Researcher: The target is a DUF1232 domain-containing protein from Xanthomonadales, and its site poses a mixed chemical problem. Helices offer a greasy surface, but arginines and acidic residues sit around it, and a flexible loop lies alongside. A binder has to bury oily side chains without stranding charge, and still satisfy the polar rim. Ours is a 66-residue minibinder: an N-terminal loop followed by two helices. Here are the sequences.

Target: MRISFVLEAEDIARFHAALARAERLADCMDEFEVVATAKEALDTLPLASAPSYVRQRLVCVQQMILMLEDEAWCLPLDERREVLRTLIYFADPEDLIPDDVAVIGLLDDAIMLELLLRRLRHVIDAYRDFCNYRRELEAAGAPAGPARGVLLARRRDALRQRMRRRIARVDTAPAAEGAAGDPPRSAR

Starting binder: GSPYPPITQEEMQEIARFMDEIYQELLEMVAAEHGSEDSPEAQEFREQWKQFKENMLEFIPEFFNQ

The two are predicted to dock like this:
Amino acid sequence: MRISFVLEAEDIARFHAALARAERLADCMDEFEVVATAKEALDTLPLASAPSYVRQRLVCVQQMILMLEDEAWCLPLDERREVLRTLIYFADPEDLIPDDVAVIGLLDDAIMLELLLRRLRHVIDAYRDFCNYRRELEAAGAPAGPARGVLLARRRDALRQRMRRRIARVDTAPAAEGAAGDPPRSAR
Amino acid sequence: GSPYPPITQEEMQEIARFMDEIYQELLEMVAAEHGSEDSPEAQEFREQWKQFKENMLEFIPEFFNQ
Repeated sequence: MRISFVLEAEDIARFHAALARAERLADCMDEFEVVATAKEALDTLPLASAPSYVRQRLVCVQQMILMLEDEAWCLPLDERREVLRTLIYFADPEDLIPDDVAVIGLLDDAIMLELLLRRLRHVIDAYRDFCNYRRELEAAGAPAGPARGVLLARRRDALRQRMRRRIARVDTAPAAEGAAGDPPRSAR
Repeated sequence: GSPYPPITQEEMQEIARFMDEIYQELLEMVAAEHGSEDSPEAQEFREQWKQFKENMLEFIPEFFNQ
């Protein structure tokens, strides 16, 4: 295997432009087109020969696509926009033009994709927990129909609230004293 | 506000650690292919990686701290 990763100033400028483009396009591209383009980009990558740091990032990209398409999860709009921006960056042809596996186009993309994915870690983890819970309900033989749907919806809502609190984070003030305005139970 | 939040010092440290993990994986591959970490190919890889890492860590905050 030959490894070559000399970054020239021209390559750095293209990388910077791709991030700026993803930022700009996240507001105006149709979500269906973003997802289709990201799926096409996944199909063109030389995954069998890619280093593990590339392959592991592509699993996260696949999970983001699944998360966008999962109507049971219904990703909220703010997080959805961040996910779409990351997928636009991933699918940008200027950053994903394939060379040898060890060439710059895959390595610098993996590093910047990792940064973007770390900022979405709490979102991806919440969706992963939801999927695990859904799978556990099915394996435990929970009754199909409305009861399973209620359990799933309650778990989804709890996970999505945890996810959004982390983004807007204020002090970890105790919520148990009804800081969110919950009425006393004896009054109900 | 900015569509990309400013990058934090913690994020920079995390990315530097991720790059060090990639470095170790790639160095092991180069060394295995060329017989040792002391081979000319492994020495060339370390020098190229050093320059690449410096360029990436300089670029990232420039972009995100607009």

Modeller: One caution applies throughout: the structures are computed, and so is every verdict on binding, which is a prediction drawn from the modelled interface and not a measurement.

Researcher: Then begin in the binder's N-terminal loop. What's the verdict on Y4W?

Modeller: Favourable: predicted binding improves, so W4 enters the working design. Y4 packs on the target's L19 and R85, and its side chain hydrogen-bonds to the backbone of L19. W4 keeps all of that and adds packing on E23 and L116, while its own backbone gains a hydrogen bond to E23. The larger aromatic surface probably helps by covering more of the target.

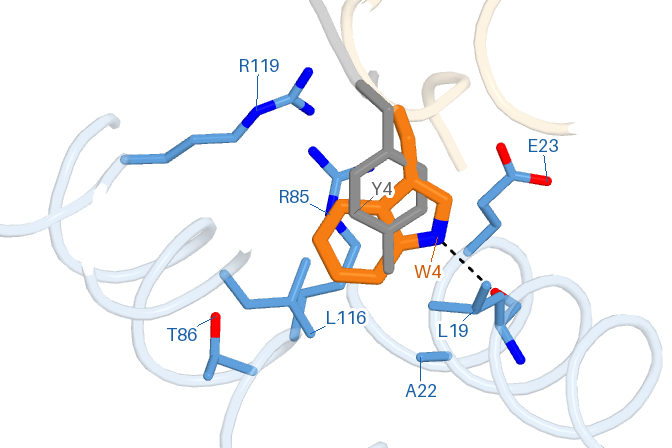
Close-up of Y4W, with the old side chain in gray, the new one in orange and target residues including L19, E23, R85 and L116 in blue. Throughout, dashed lines are the polar contacts of just the one model drawn; the text counts only contacts that most of the models share.

Researcher: Next, a pair: I7L in the same loop and M19F in helix 1. Any binding benefit from I7L/M19F?

Modeller: None. It's a serious liability, with binding predicted to be far weaker, and the working design stays as it was. I7 packs on the target's L115, whereas L7 only grazes R119. F19 still packs on I111, as M19 does. Nearby, W4 loses its contacts with E23. The lost L115 contact may contribute, but the round can't separate the two substitutions.

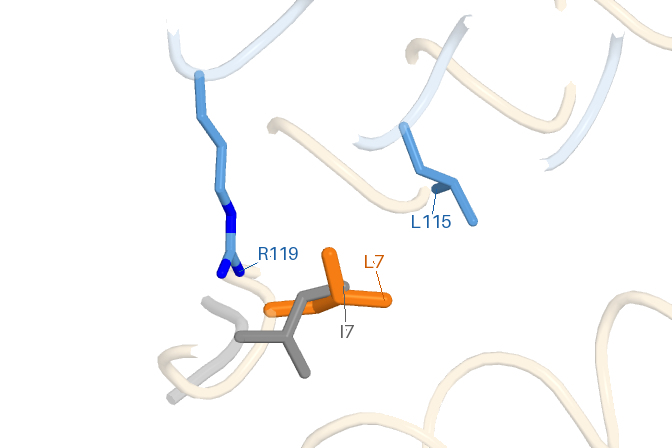
Close-up of I7L beside the target's L115 and R119.

Researcher: Further along helix 1, consider E25W and M29D together. Does E25W/M29D tend to improve or spoil binding to the target?

Modeller: It tends to spoil it, by the prediction, so neither substitution is kept. E25 hydrogen-bonds to the target's S52. W25 swaps that for packing on P51, Y53 and V103. M29 packs on M1, but D29 makes little contact there, perhaps because a short, charged side chain suits the oily M1 poorly. W4 also loses its hold on E23. More aromatic contact at position 25 doesn't rescue the pair.

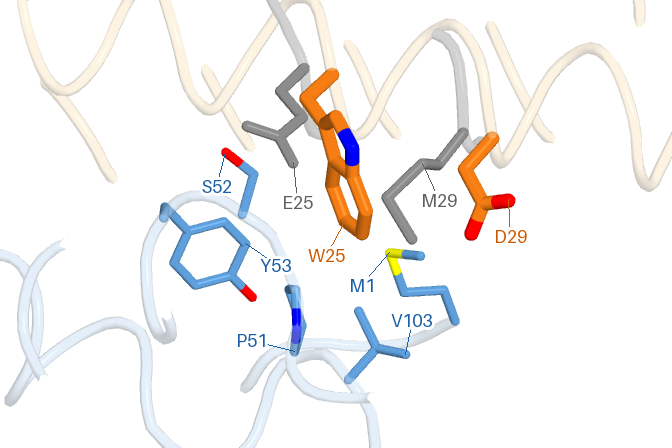
Close-up of E25W and M29D, with the target's M1, P51, S52, Y53 and V103.

Researcher: Now one substitution on each helix: I15K on helix 1, F52T on helix 2. What's the verdict on I15K/F52T?

Modeller: Strongly unfavourable, with much weaker binding predicted. The working design is unchanged. K15 still packs on the target's E114 and L115, and adds a salt bridge to E114. F52 packs on F5, L7, L107, D108 and I111, while T52 barely reaches F5. The binder also shifts in the model, and W4 loses L19. Threonine is probably too small to fill the space a phenylalanine leaves, though the two substitutions are tested only together.

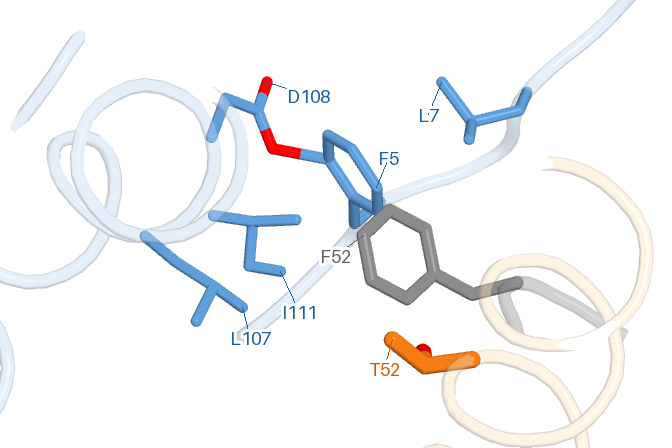
Close-up of F52T, with the target's F5, L7, L107, D108 and I111.

Researcher: Position 52 could go larger instead, paired with a charge reversal on helix 1. Any binding benefit from E25K/F52W?

Modeller: None is predicted. The pair is a large liability, and the working design carries on without it. E25 starts with its hydrogen bond to S52, and F52 with its broad packing across F5, L7, L107, D108 and I111. With K25 and W52 in place, the model doesn't settle on a trustworthy arrangement, so there are no new contacts to interpret. The cause stays open, as does each substitution's share.

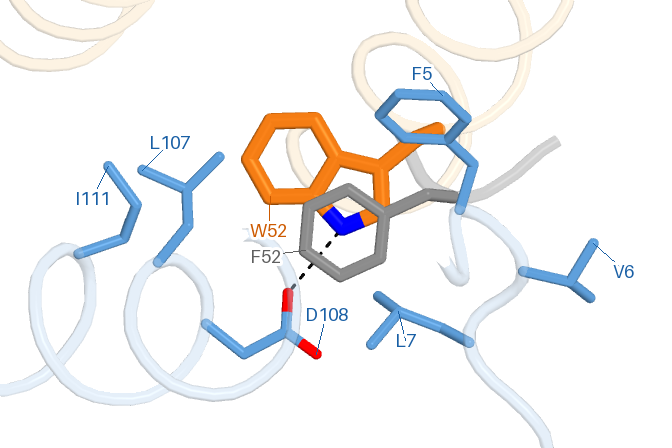
Close-up of F52W, with target residues including F5, L7, L107 and I111.

Researcher: Back on helix 1, F18P comes with M29F. I'd like to know whether F18P/M29F tends to improve or spoil binding.

Modeller: It tends to spoil it, and the predicted loss is large. The working design keeps F18 and M29. F18 packs on the target's Y53, R57, I111 and E114, and M29 on M1. With both replaced, the binder's placement can't be modelled reliably. Proline fits poorly inside a helix, so P18 may disrupt the segment that presents these side chains. F29 changes at the same time, however, and its effect isn't isolated.

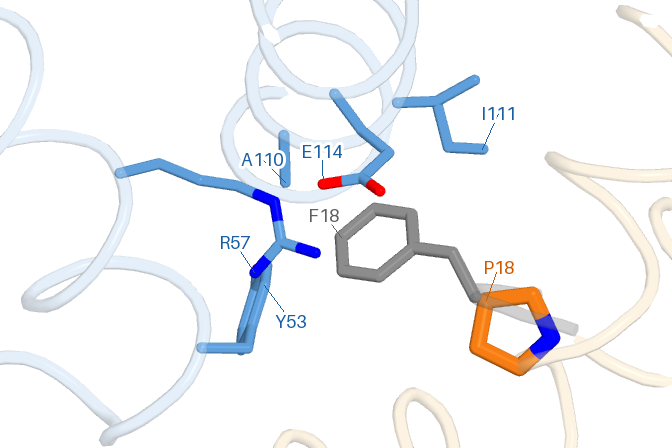
Close-up of F18P, with target residues including Y53, R57, I111 and E114.

Researcher: Near the end of helix 2, take a single substitution. What's the verdict on F64Y?

Modeller: Unfavourable, with far weaker binding predicted, so F64 stays. F64 packs on the target's L19, M112 and L115. Y64 keeps L115 and picks up R119, but loses L19 and M112. W4 gives up both its hydrogen bonds, the one from its side chain to L19's backbone and the one from its own backbone to E23. Tyrosine's added hydroxyl is probably unwelcome in such an oily pocket. As the only substitution, this one owns the result.

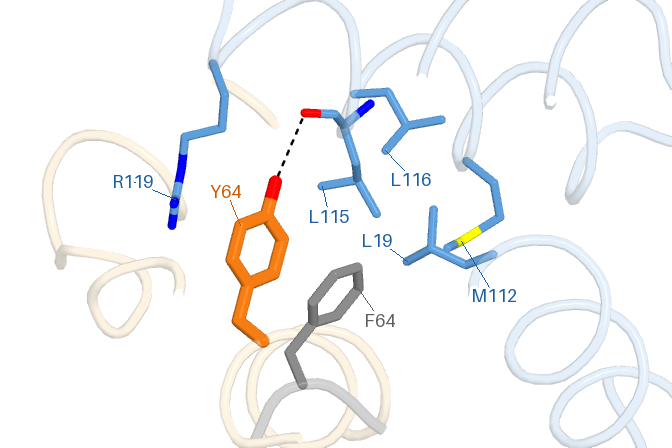
Close-up of F64Y, with target residues including L19, M112, L115 and R119.

Researcher: Another single, earlier on helix 2: any binding benefit from N55H?

Modeller: None. It's a liability, with weaker binding predicted, and N55 remains. Both N55 and H55 pack on the target's L7, so the local contact doesn't account for the result. The visible differences are elsewhere: W4 loses its two hydrogen bonds and its packing on E23, while E25 gains a hydrogen bond to the backbone of S52. Why a change at position 55 should disturb the loop isn't clear from the contacts.

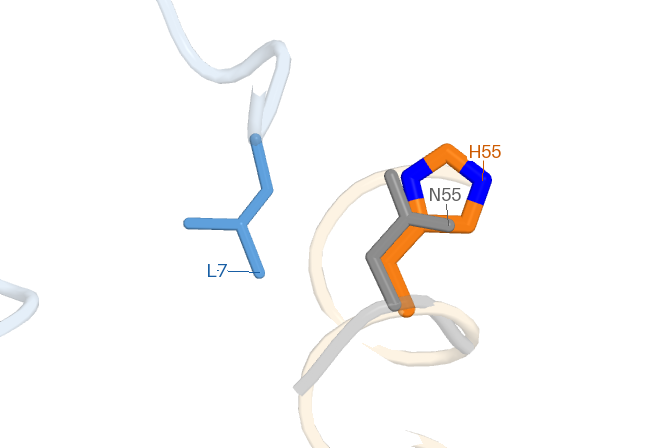
Close-up of N55H beside the target's L7.

Researcher: At the start of helix 2, F45 faces the target's flexible loop. Does F45Y tend to improve or spoil binding?

Modeller: It seems to do neither. Predicted binding is about the same, and the working design keeps F45. F45 packs on the target's F5. Y45 does too, and also touches I3. Tyrosine retains the aromatic ring, which may be why the swap is tolerated here.

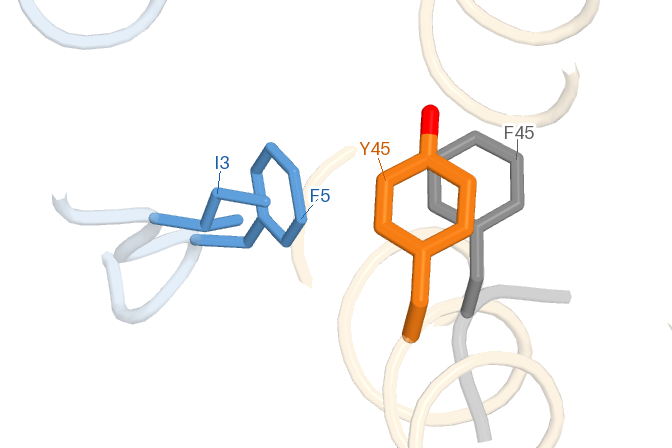
Close-up of F45Y beside the target's I3 and F5.

Researcher: Now a round that touches both helices: what's the verdict on F18H/F64M?

Modeller: Unfavourable, and by a wide margin in the prediction. Neither substitution is kept. H18 still packs on the target's Y53 and hydrogen-bonds to E114, but loses R57 and I111. M64 holds L115 and lets go of L19 and M112. The binder settles into a shifted pose, in which the backbones of P5 and P6 hydrogen-bond to R118 and W4 loses its hydrogen bonds. Lost oily contact at both positions is a likely contributor, but the round can't apportion it.

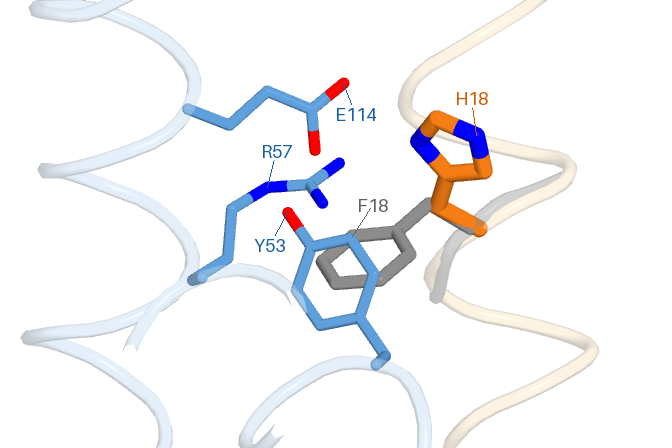
Close-up of F18H, with the old binder laid onto the new pose, beside the target's Y53, R57 and E114.

Researcher: Return to the loop, with S2N and I7Q. Any binding benefit from S2N/I7Q?

Modeller: None. Binding is predicted to be far weaker, so S2 and I7 stay. The backbone of S2 hydrogen-bonds to the target's R85, but N2 has no lasting contact. I7 packs on L115, while Q7 touches L115 and R119 only lightly. The pose shifts, and W4 again loses its hydrogen bonds. Polar glutamine is probably a poor partner for leucine, though S2N may share the blame.

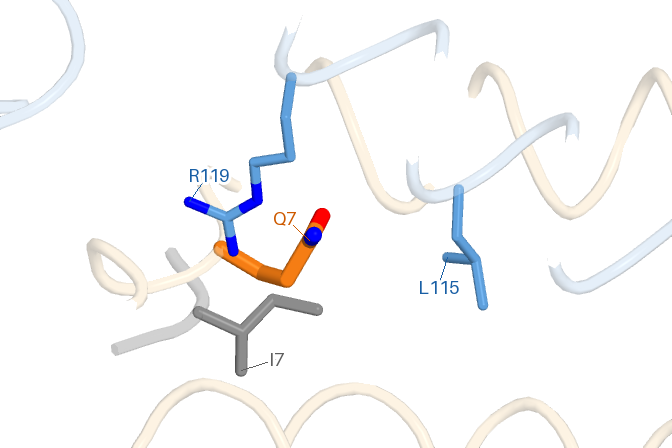
Close-up of I7Q beside the target's L115 and R119.

Researcher: In the middle of helix 2, does M56F tend to improve or spoil binding to the target?

Modeller: Neither, as far as the prediction goes. Binding is about the same, and M56 stays. M56 packs on the target's L7, F15 and I111. F56 keeps all three and adds D108 and M112, while Q48 gains a hydrogen bond to the backbone of I3. The extra contacts bring no predicted gain, and the model doesn't show why.

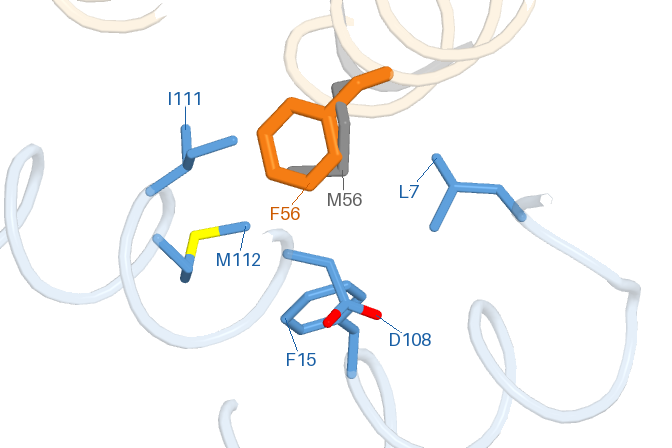
Close-up of M56F, with the target's L7, F15, D108, I111 and M112.

Researcher: Positions 18 and 64 come up together again, this time as F18Y and F64D. What's the verdict on F18Y/F64D?

Modeller: Unfavourable, with much weaker binding predicted, and both phenylalanines stay. Y18 keeps all of F18's packing, on the target's Y53, R57, I111 and E114, and its side chain adds a hydrogen bond to the backbone of Y53. D64 has no steady contact where F64 packs on L19, M112 and L115. A negative charge suits that oily pocket badly, so D64 is the likelier culprit, but Y18 isn't tested alone.

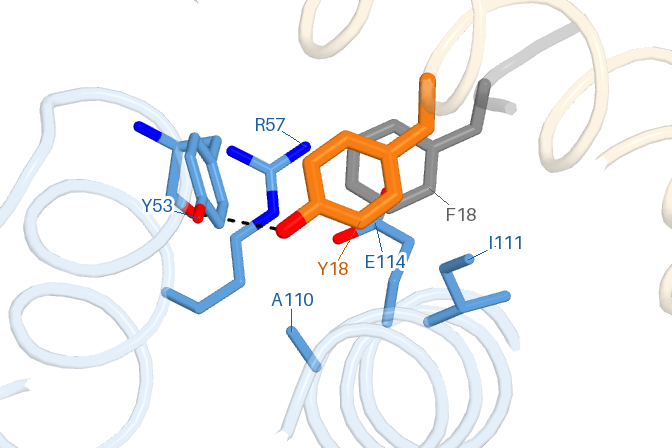
Close-up of F18Y, with target residues including Y53, R57, I111 and E114.

Researcher: Near the far end of helix 1, there is a charge-removing substitution. Any binding benefit from E33Q?

Modeller: No benefit, no harm: predicted binding is about the same, and E33 stays. E33 packs on the target's M1. Q33 does as well, and its side chain hydrogen-bonds to M1's backbone. Glutamine is close to glutamate in size, which probably explains why little changes.

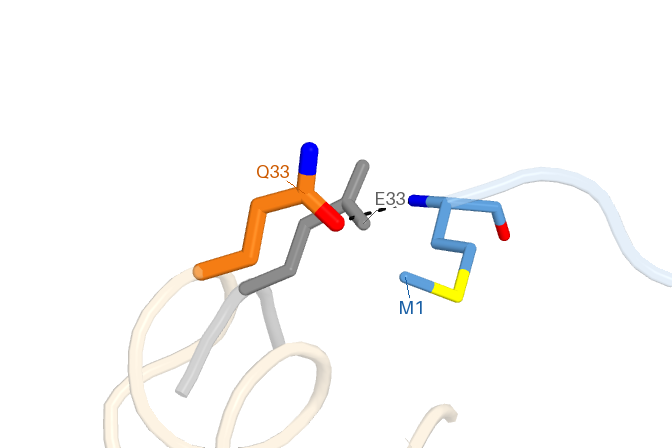
Close-up of E33Q beside the target's M1.

Researcher: Next, E25R on helix 1 with N55S on helix 2. Does E25R/N55S tend to improve or spoil binding?

Modeller: It tends to spoil it, in the prediction, and the working design keeps E25 and N55. R25 retains the hydrogen bond to the target's S52, and S55 still packs on L7. What disappears is the hydrogen bond from W4's backbone to E23, along with F52's packing on L7. The direct contacts look preserved, so they don't explain the loss, and the pair can't be split.

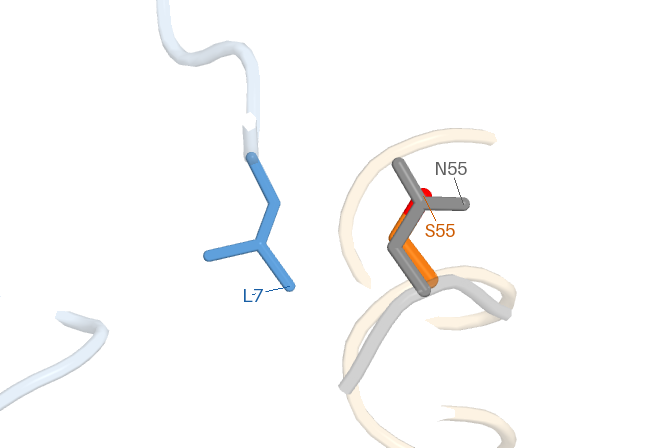
Close-up of N55S beside the target's L7.

Researcher: Position 7 again, now as I7V, along with E58Q on helix 2. What's the verdict on I7V/E58Q?

Modeller: Favourable: predicted binding improves, and both substitutions join the working design. V7 touches the target's L115 and R119 only lightly, where I7 packs on L115. Neither E58 nor Q58 has a steady contact. Elsewhere, W4 adds packing on A22, and Q51 on V6. Those gains are small, the contacts don't really explain the improvement, and the credit can't be divided.

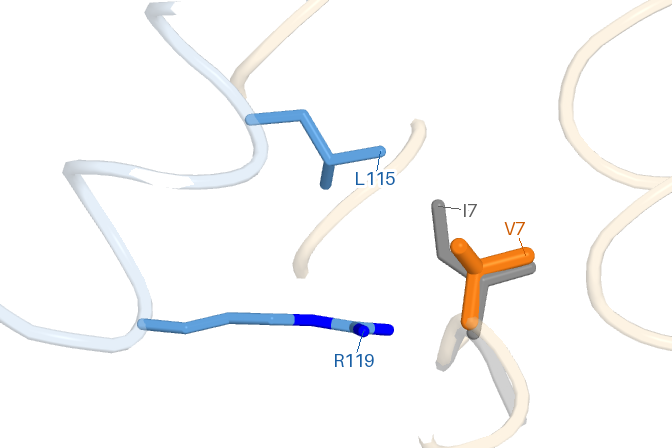
Close-up of I7V beside the target's L115 and R119.

Researcher: With V7 and Q58 in place, look at the later part of helix 2. Any binding benefit from F59S/P61W?

Modeller: Yes, a predicted benefit, so S59 and W61 are carried forward too. F59 packs on the target's I12, F15, L19 and M112. S59 keeps only I12, though its backbone hydrogen-bonds to H16. Neither P61 nor W61 has a steady contact. M56 gains D108 while F52 loses it. On contacts alone, giving up so much aromatic packing looks costly, so the improvement remains unexplained and belongs to the pair.

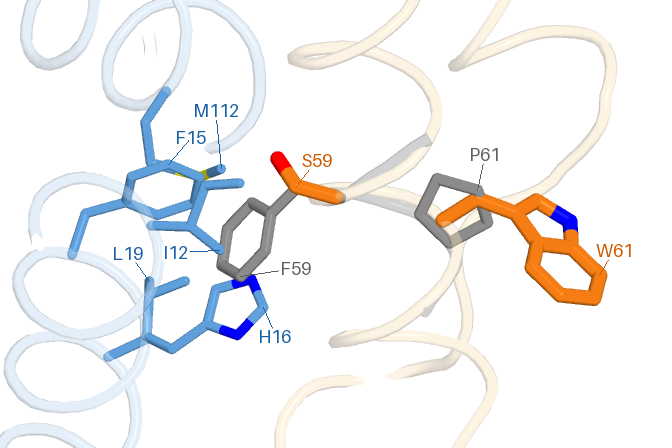
Close-up of F59S and P61W, with target residues including I12, F15, H16, L19 and M112.

Researcher: One substitution on each helix again: F18E and I60V. Does F18E/I60V tend to improve or spoil binding to the target?

Modeller: It tends to spoil it, with a large predicted loss, and the working design keeps F18 and I60. E18 forms a salt bridge with the target's R57, but loses Y53 and I111 and sits close to E114, which carries the same charge. V60 still packs on M112 and adds F15. Repulsion from E114 may outweigh the salt bridge, though I60V is part of the same round.

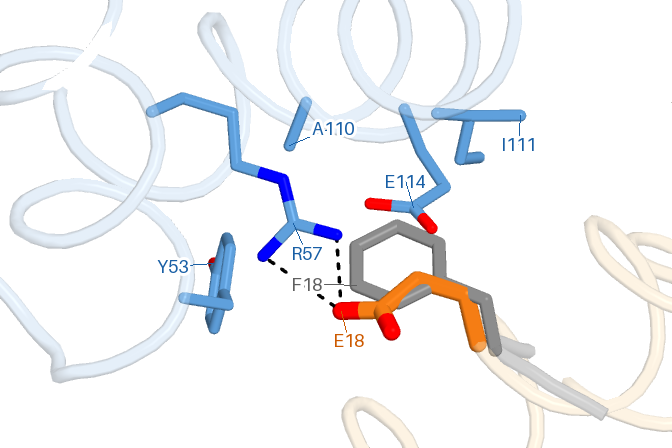
Close-up of F18E, with target residues including Y53, R57, I111 and E114.

Researcher: So which design stands as the overall best?

Modeller: The one carrying Y4W, I7V/E58Q and F59S/P61W. Its binding is predicted to be far better than the starting binder's.

Final binder: GSPWPPVTQEEMQEIARFMDEIYQELLEMVAAEHGSEDSPEAQEFREQWKQFKENMLQSIWEFFNQ

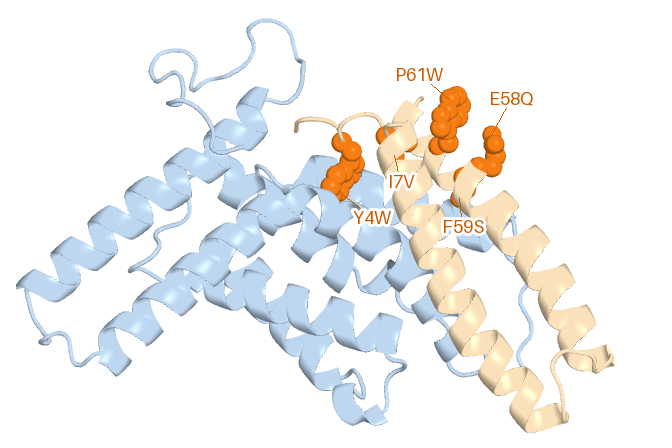
The whole final complex, with the target in pale blue, the binder in pale orange and the side chains that differ from the start as orange spheres.

Researcher: What, then, does this target want from a binder?

Modeller: The predictions favor a large aromatic at position 4, where tryptophan covers L19, E23, R85 and L116 and also hydrogen-bonds. On helix 2, they favor phenylalanine at 64, against L19, M112 and L115; even tyrosine alone is costly there. Phenylalanine also looks best at 18 and 52, where every replacement tried does badly, but always alongside another substitution, so that advice is less certain.

Researcher: And where is there latitude?

Modeller: F45Y, M56F and E33Q are all predicted to be neutral, so those positions tolerate close relatives. Position 7 seems to suit a small, branched, oily side chain: valine appears in a better pair, leucine and glutamine in much worse ones. Keep E25, since tryptophan, lysine and arginine all appear in losing pairs, and keep N55, since histidine alone weakens predicted binding. Serine at 59 with tryptophan at 61 is favored only as a pair, for reasons the contacts don't show.

Researcher: And what should be avoided?

Modeller: Avoid polar or charged groups in the oily pocket around L19, M112 and L115, and be wary of acid near E114. Don't count contacts as proof, either: a new salt bridge or extra packing often comes with weaker predicted binding here. Whether any of these designs truly binds remains unknown.